Engineer: The target is a tetracyclin repressor-like C-terminal group 31 domain-containing protein from Actinomycetes.

Its sequence, possibly a single domain, is: MPAHDTPAGSAAGPPAGSRAALVADTAIALLAERGLRGLTHRAVDEAAGLPPGSTSNHARTRAALLEATVQRLAVREGRALLPAHHGAGPDGLPSPSGPEELAELLASALHRHLTGDRGLLVARYELALEATRRPELRAPYDRTGTDSFAGPLAGMLRSAGSPDPARHALVLLSWCEGILFTCTAGLFHDTVPSEDELRTDLREMLHGMLRAPTAPGPGDDPA

The starting minibinder, 83 residues long, is: SMEAEVNDLVERAVESPEPPAAAAAHLKKLLASIPDPEKRRKAASFFLDDIRSYFTPWELRQFAKEADPEDLRLLMEIAREKA

The two are predicted to dock like this:
């Protein structure tokens, strides 16, 4: 339905919700291809095929554009890591029954993220660094990370039998982030671990986390 | 809006062959076009936020060398207030 204030003769694109997604997705692509410097309102309009001024209508300032991009990126990364499937719990999340199933889910998710659109990871790292310099981006960035990654991971750990899902989610997420960064931008940026290698590592960690305190390895009796 | 107009000027400078010099010229033209001191200060504040987001430290130093001294003085004033 047309809005009352839609300008006559405007080359405005699809409804606001659809355009907002297009703008944010284009911003992600520009961040991945050109870095933070290449992300401008003009570049987004041009790359998205939108009339001049379209991006400014949705995100009036650079800070607003970056925040919208952070939010969209979290949605897309979350879907790449945890696609919808049968047996989803009350929140639409997988409900693994134990460490083996969780390790399989996470290994598949990590491998899919590493072998899929690596531009999502590159864009996220650009935004993460900018959040250290922009207080207005700090809180939205952190909130989306909690809501889209740490929280869901804690829920899956609870389903898998973790007695301390929040603590285990922190440790496991930290390891996952290390793998993603190392294999994308870090020392081993030309390496993609196999799904089997990831599964083995995750299985070892999860069995250590979810076993009795006498299991071998450090940290099996945290304070 | 003023924020959007200032952002567009900064983005055009960033896309130019010599971004620091272009930004200095754009700022001078922008501030000269705003006779109201309160509005001029607000435009300068938006401009400062945007160039800090785009420019490397080296580019900011080059911008400072190219900028009109009165414009730079205003920006430095605003920067101290934000600190």

Where is the site?

Analyst: It spans target helix residues R37, H41, R42, S56 and R62, and loop residues including T40, R60 and T61. All structures and binding effects here are computed, not measured. Each design is compared with the baseline, the best design so far.

Engineer: Imagine the starting binder with only A4N and E11Q. How does its affinity compare?

Analyst: Predicted affinity is lower, so neither change stays. In binder helix 1, A4 only grazes target R60, while E11 rests against target T40 and H41 and hydrogen-bonds to H41. The variant cannot be placed reliably. Losing the acid may matter, but the changes are not separated.

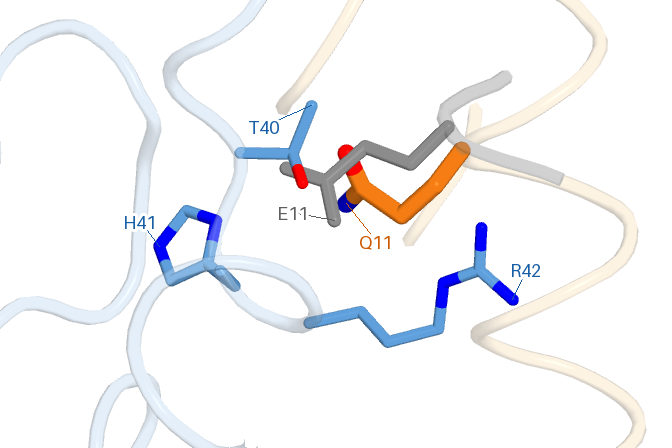
E11Q is shown with target T40, H41 and R42, with the old side chain gray, the new one orange and target residues blue. In every panel, a dashed line is a polar contact in that particular model; the text follows the consensus of the predictions, so the two can differ.

Engineer: Does the design with E11D and P19A bind more tightly?

Analyst: Yes, it is predicted to, and it becomes the baseline. D11 lies against target T40 and R42 and hydrogen-bonds to the backbone of R42 as well as H41. Binder N7 trades its hydrogen bond with target H41 for bonds to S56 and the R60 backbone, while binder E3 leaves target T61 and E15 loses its bond to target T40. The shorter acid may seat helix 1 better. Position 19, in helix 2, skims target R37 either way, though its contribution cannot be excluded.

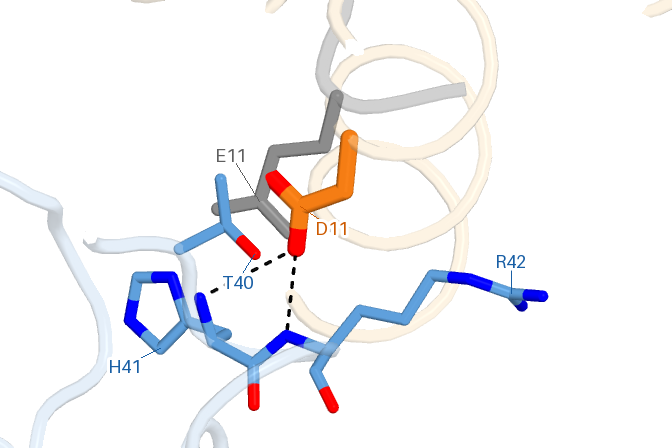
E11D is shown with target T40, H41 and R42.

Engineer: Which way do E3R and N7E shift affinity?

Analyst: Sharply downward in the prediction, so both are dropped. E3 forms a salt bridge with target R60, and N7 nestles against target H41 while bonding to S56 and R60. No dependable bound arrangement emerges. Arginine could repel R60, and glutamate lacks asparagine's hydrogen-bond donor.

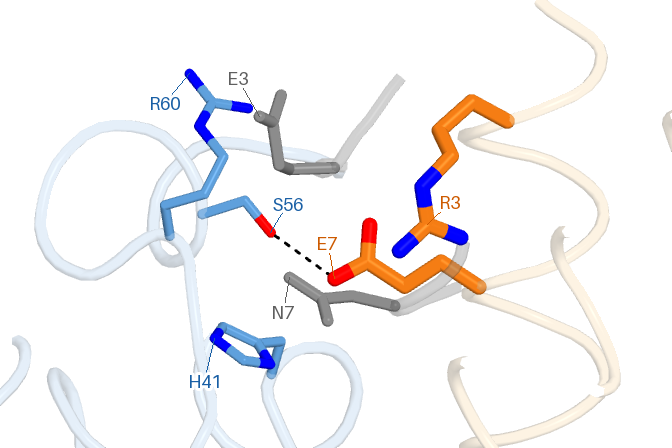
N7E and E3R are shown with target H41, S56 and R60.

Engineer: Does binding rise after N7H?

Analyst: No, predicted binding falls steeply, and N7 stays. The variant has no trustworthy placement. A bulkier ring probably cannot reproduce the amide's bonds to target S56 and the R60 backbone.

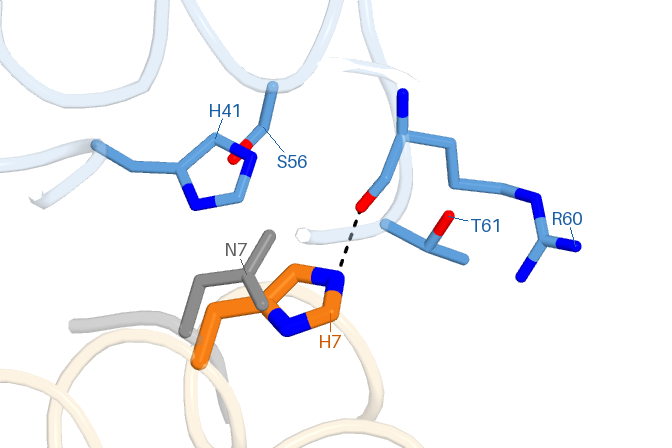
N7H is shown with target H41, S56, R60 and T61.

Engineer: Suppose the baseline gains A4I and V14S. How does it compare?

Analyst: Expected affinity is much lower, and neither is kept. Along helix 1, A4 brushes target S56 and V14 leans on target R37. Isoleucine may crowd the interface, or serine may give up nonpolar contact with the arginine, but the complex is too uncertain to tell.

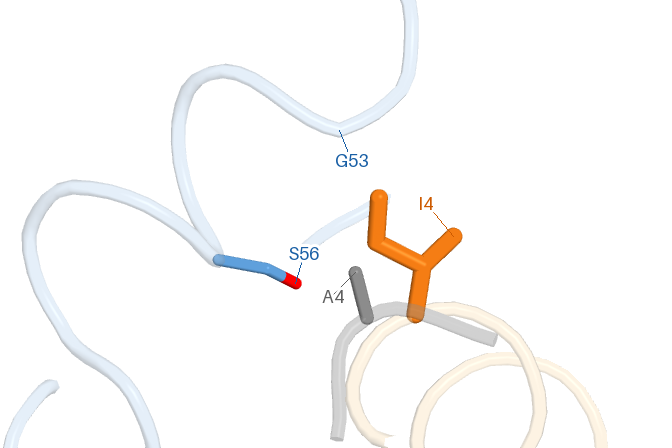
A4I is shown with target G53 and S56.

Engineer: Does the N7S variant bind more tightly?

Analyst: No, far less tightly by prediction, so N7 remains. Again there is no reliable fit. Serine is polar but may be too short to link target S56 and R60. Since histidine also fares badly, asparagine's particular geometry seems important.

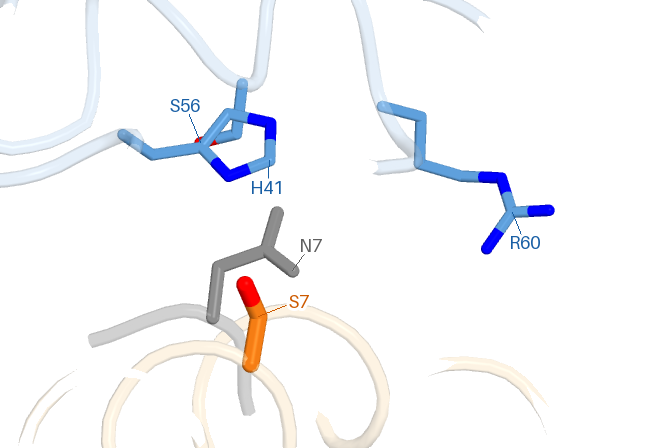
N7S is shown with target H41, S56 and R60.

Engineer: In which direction do E3D and E15D move affinity?

Analyst: Downward, as modelled, and the baseline stands. D3 keeps the salt bridge to target R60 and adds close contact with it. Farther along helix 1, D15 hardly reaches target R42, losing E15's salt bridge, which looks the likelier cause.

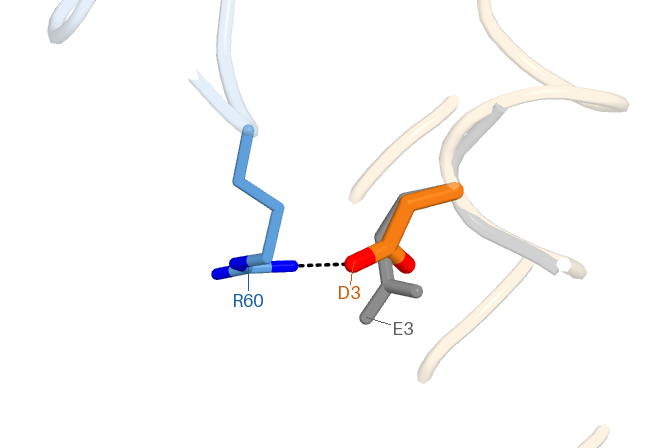
E3D is shown with target R60.

Engineer: Does binding increase with R73K?

Analyst: No, it is predicted to stay about flat, and R73 is retained. Neither side chain at this helix 5 position makes lasting contact with the target.

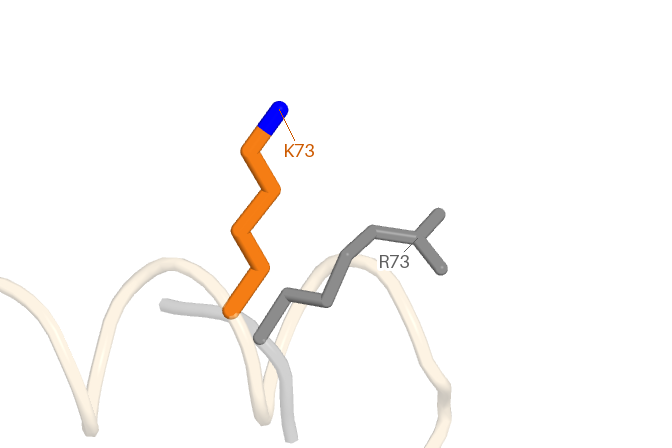
R73K is shown, with no target residue close enough to draw.

Engineer: Picture a design differing only by D50E. How does its affinity compare?

Analyst: Computed affinity is much higher, making this the new baseline. In helix 3, D50 scarcely meets target R62. E50 lies against target T61 and hydrogen-bonds to the R62 backbone, and the backbone of binder S53 also gains a bond to R62. The extra methylene apparently supplies the necessary reach.

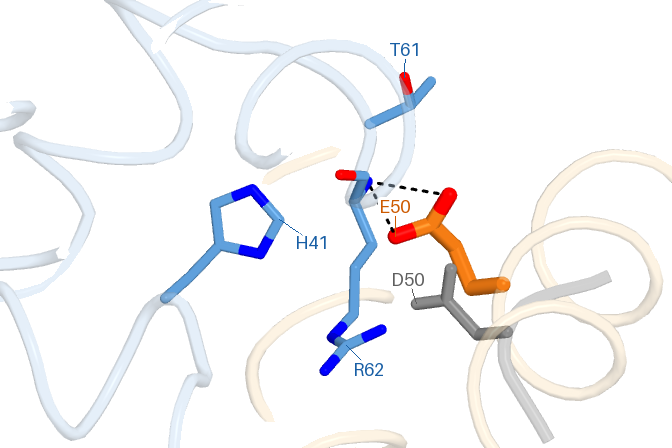
D50E is shown with target H41, T61 and R62.

Engineer: Does E50G make binding tighter?

Analyst: No, predicted binding is weaker, so E50 stays. Glycine has no side chain to engage target T61 and R62. Binder Y54 gains a hydrogen bond to the target L39 backbone, which seemingly does not compensate.

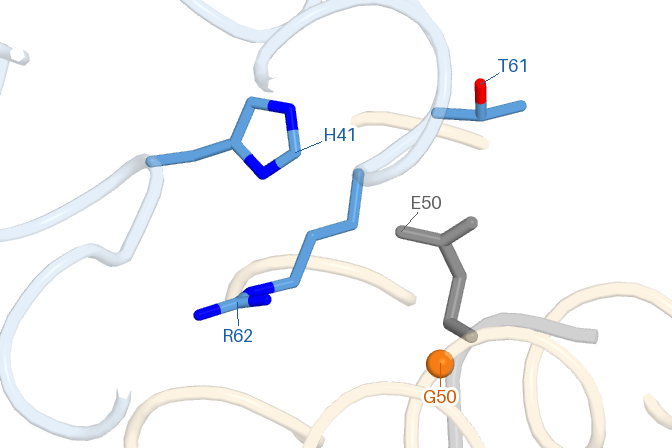
E50G is shown with target H41, T61 and R62.

Engineer: Which way does affinity go with Q62E and K82R?

Analyst: Neither way: it is expected to be roughly unchanged, and the baseline holds. These positions, in binder helices 4 and 5, have no persistent target contact before or after.

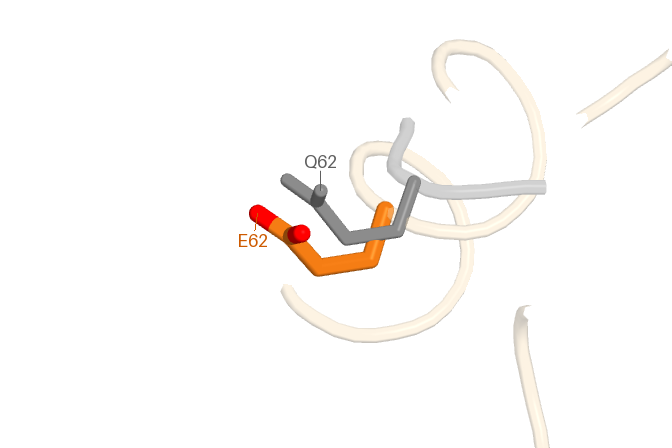
Q62E is shown, with no target residue near enough to draw.

Engineer: Does binding rise when R73K and K82R are combined?

Analyst: No, modelled binding stays about level, and neither is adopted. Both helix 5 changes preserve positive charge, and neither old nor new residues steadily engage the target.

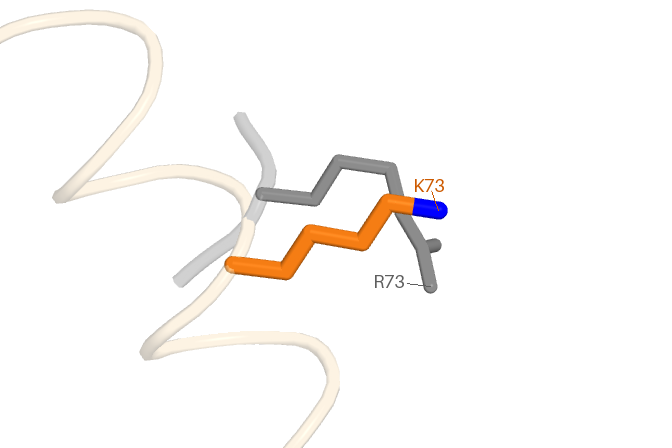
R73K is shown, with no target residue in drawing range.

Engineer: Imagine the baseline with D11N and Y54L. How does that compare?

Analyst: Predicted affinity is far lower, so both are discarded. D11 bonds to the target backbone at H41 and R42. Y54, in helix 3, sits against target T40 and R62, hydrogen-bonding to R62 and, through its own backbone, to R134. The variant's placement is unresolved. A neutral amide may accept backbone hydrogen bonds less well, and leucine lacks tyrosine's ring and hydroxyl, so either could be responsible.

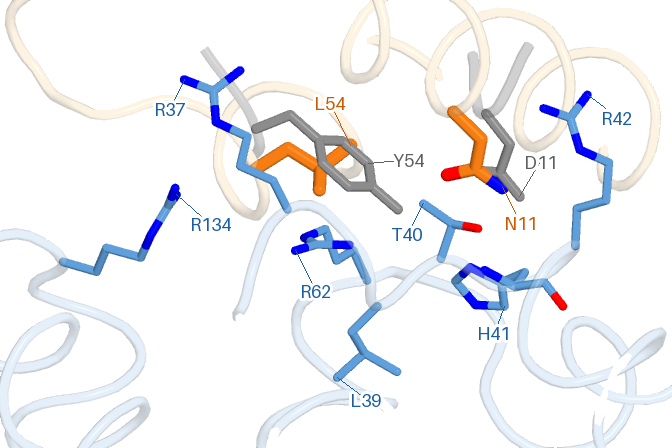
Y54L and D11N are shown with target residues including T40, H41, R42, R62 and R134.

Engineer: Is the design with E50N and S53D a tighter binder?

Analyst: No, it is computed to bind less tightly, and is set aside. N50 loses E50's hold on target T61 and R62. D53, also in helix 3, still touches R62, but its backbone hydrogen bond moves to target R134. It gains a salt bridge there while approaching negatively charged target E136. The lost contacts, that repulsion or both may outweigh the bridge.

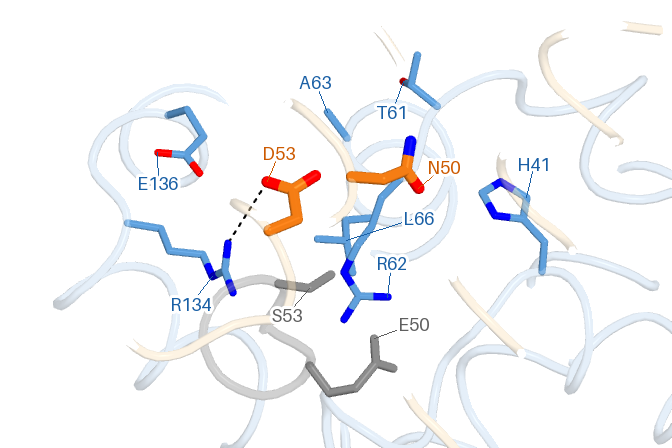
S53D and E50N are shown with target residues including T61, R62, R134 and E136.

Engineer: In which direction does W58R shift affinity?

Analyst: Neither, with predicted affinity about the same, so W58 stays. Despite their different chemistry, neither residue at this helix 4 position keeps contact with the target.

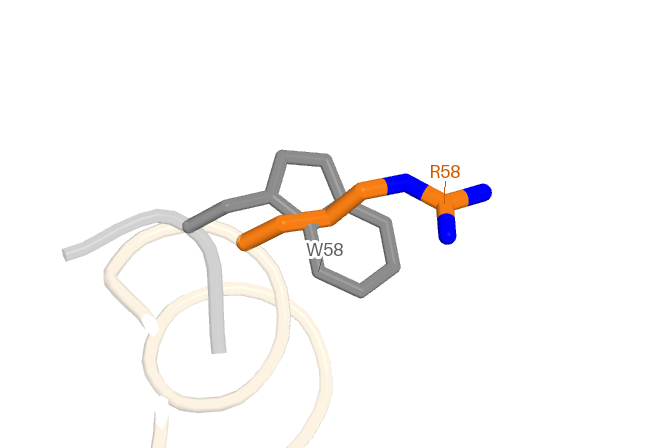
W58R is shown, with no target residue close enough to draw.

Engineer: Does binding rise with K82R alone?

Analyst: No, it is expected to stay roughly flat, and K82 remains. As in the paired designs, neither lysine nor arginine finds a steady partner on the target.

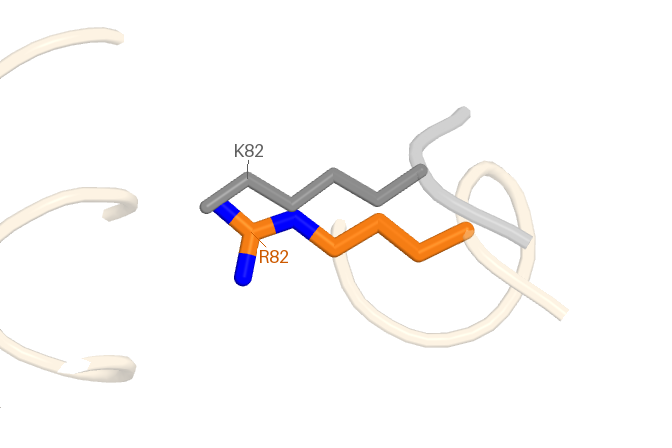
K82R is shown, with no target residue near enough to draw.

Engineer: Suppose E3D is the only change. How does affinity compare?

Analyst: Predicted affinity is comparable, and E3 is kept. Both acids form the salt bridge to target R60, and aspartate's added packing brings no clear gain. This points to E15D as the liability in the earlier pair, although that baseline lacks D50E.

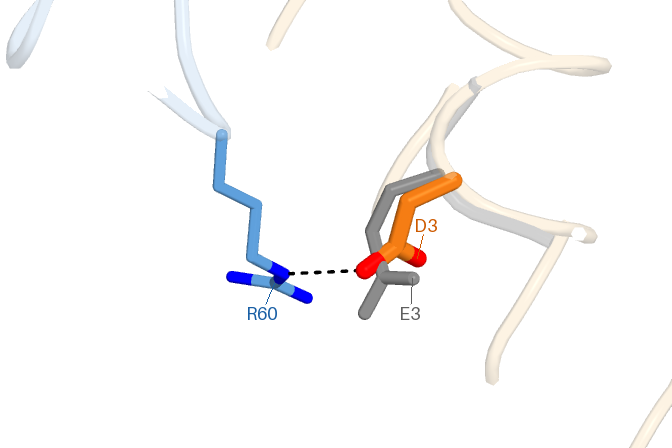
E3D is shown with target R60.

Engineer: Which design is best overall?

Analyst: The one carrying E11D, P19A and D50E. It is predicted to bind far better than the start, with a confidently modelled interface.

Its sequence is: SMEAEVNDLVDRAVESPEAPAAAAAHLKKLLASIPDPEKRRKAASFFLDEIRSYFTPWELRQFAKEADPEDLRLLMEIAREKA

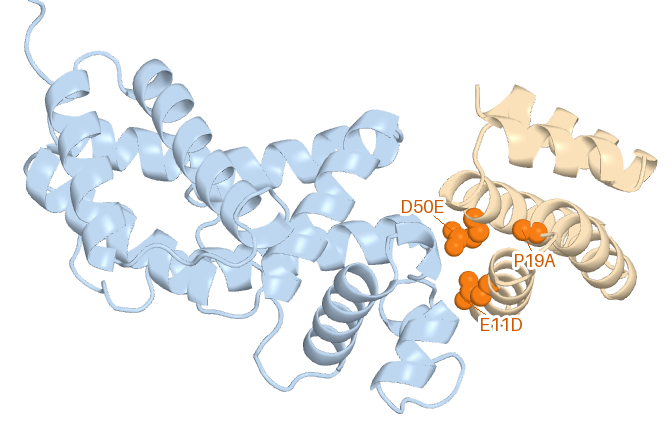
The whole final complex is shown with the target pale blue, the binder pale orange and side chains that differ from the start as orange spheres.

Engineer: What does this target want from a binder?

Analyst: The predictions favor acids facing its arginines: binder E3 at target R60, D8 and E15 at target R42, and E59 at target R37. Length appears to matter too. Position 3 accepts either acid, while position 50 favors glutamate to reach target T61 and the R62 backbone. Paired changes suggest glutamate at 15 and the shorter aspartate at 11, against the target H41 and R42 backbone.

They also favor asparagine at binder position 7, linking target S56 and R60. Less certainly, they favor a small residue at 4, valine at 14 against target R37, and tyrosine at 54 against target T40 and R62. They argue against replacing N7, shortening E50 or neutralizing the acid at 11, and suggest caution with an acid at 53, near target E136. The changes at binder positions 58, 62, 73 and 82 make little predicted difference.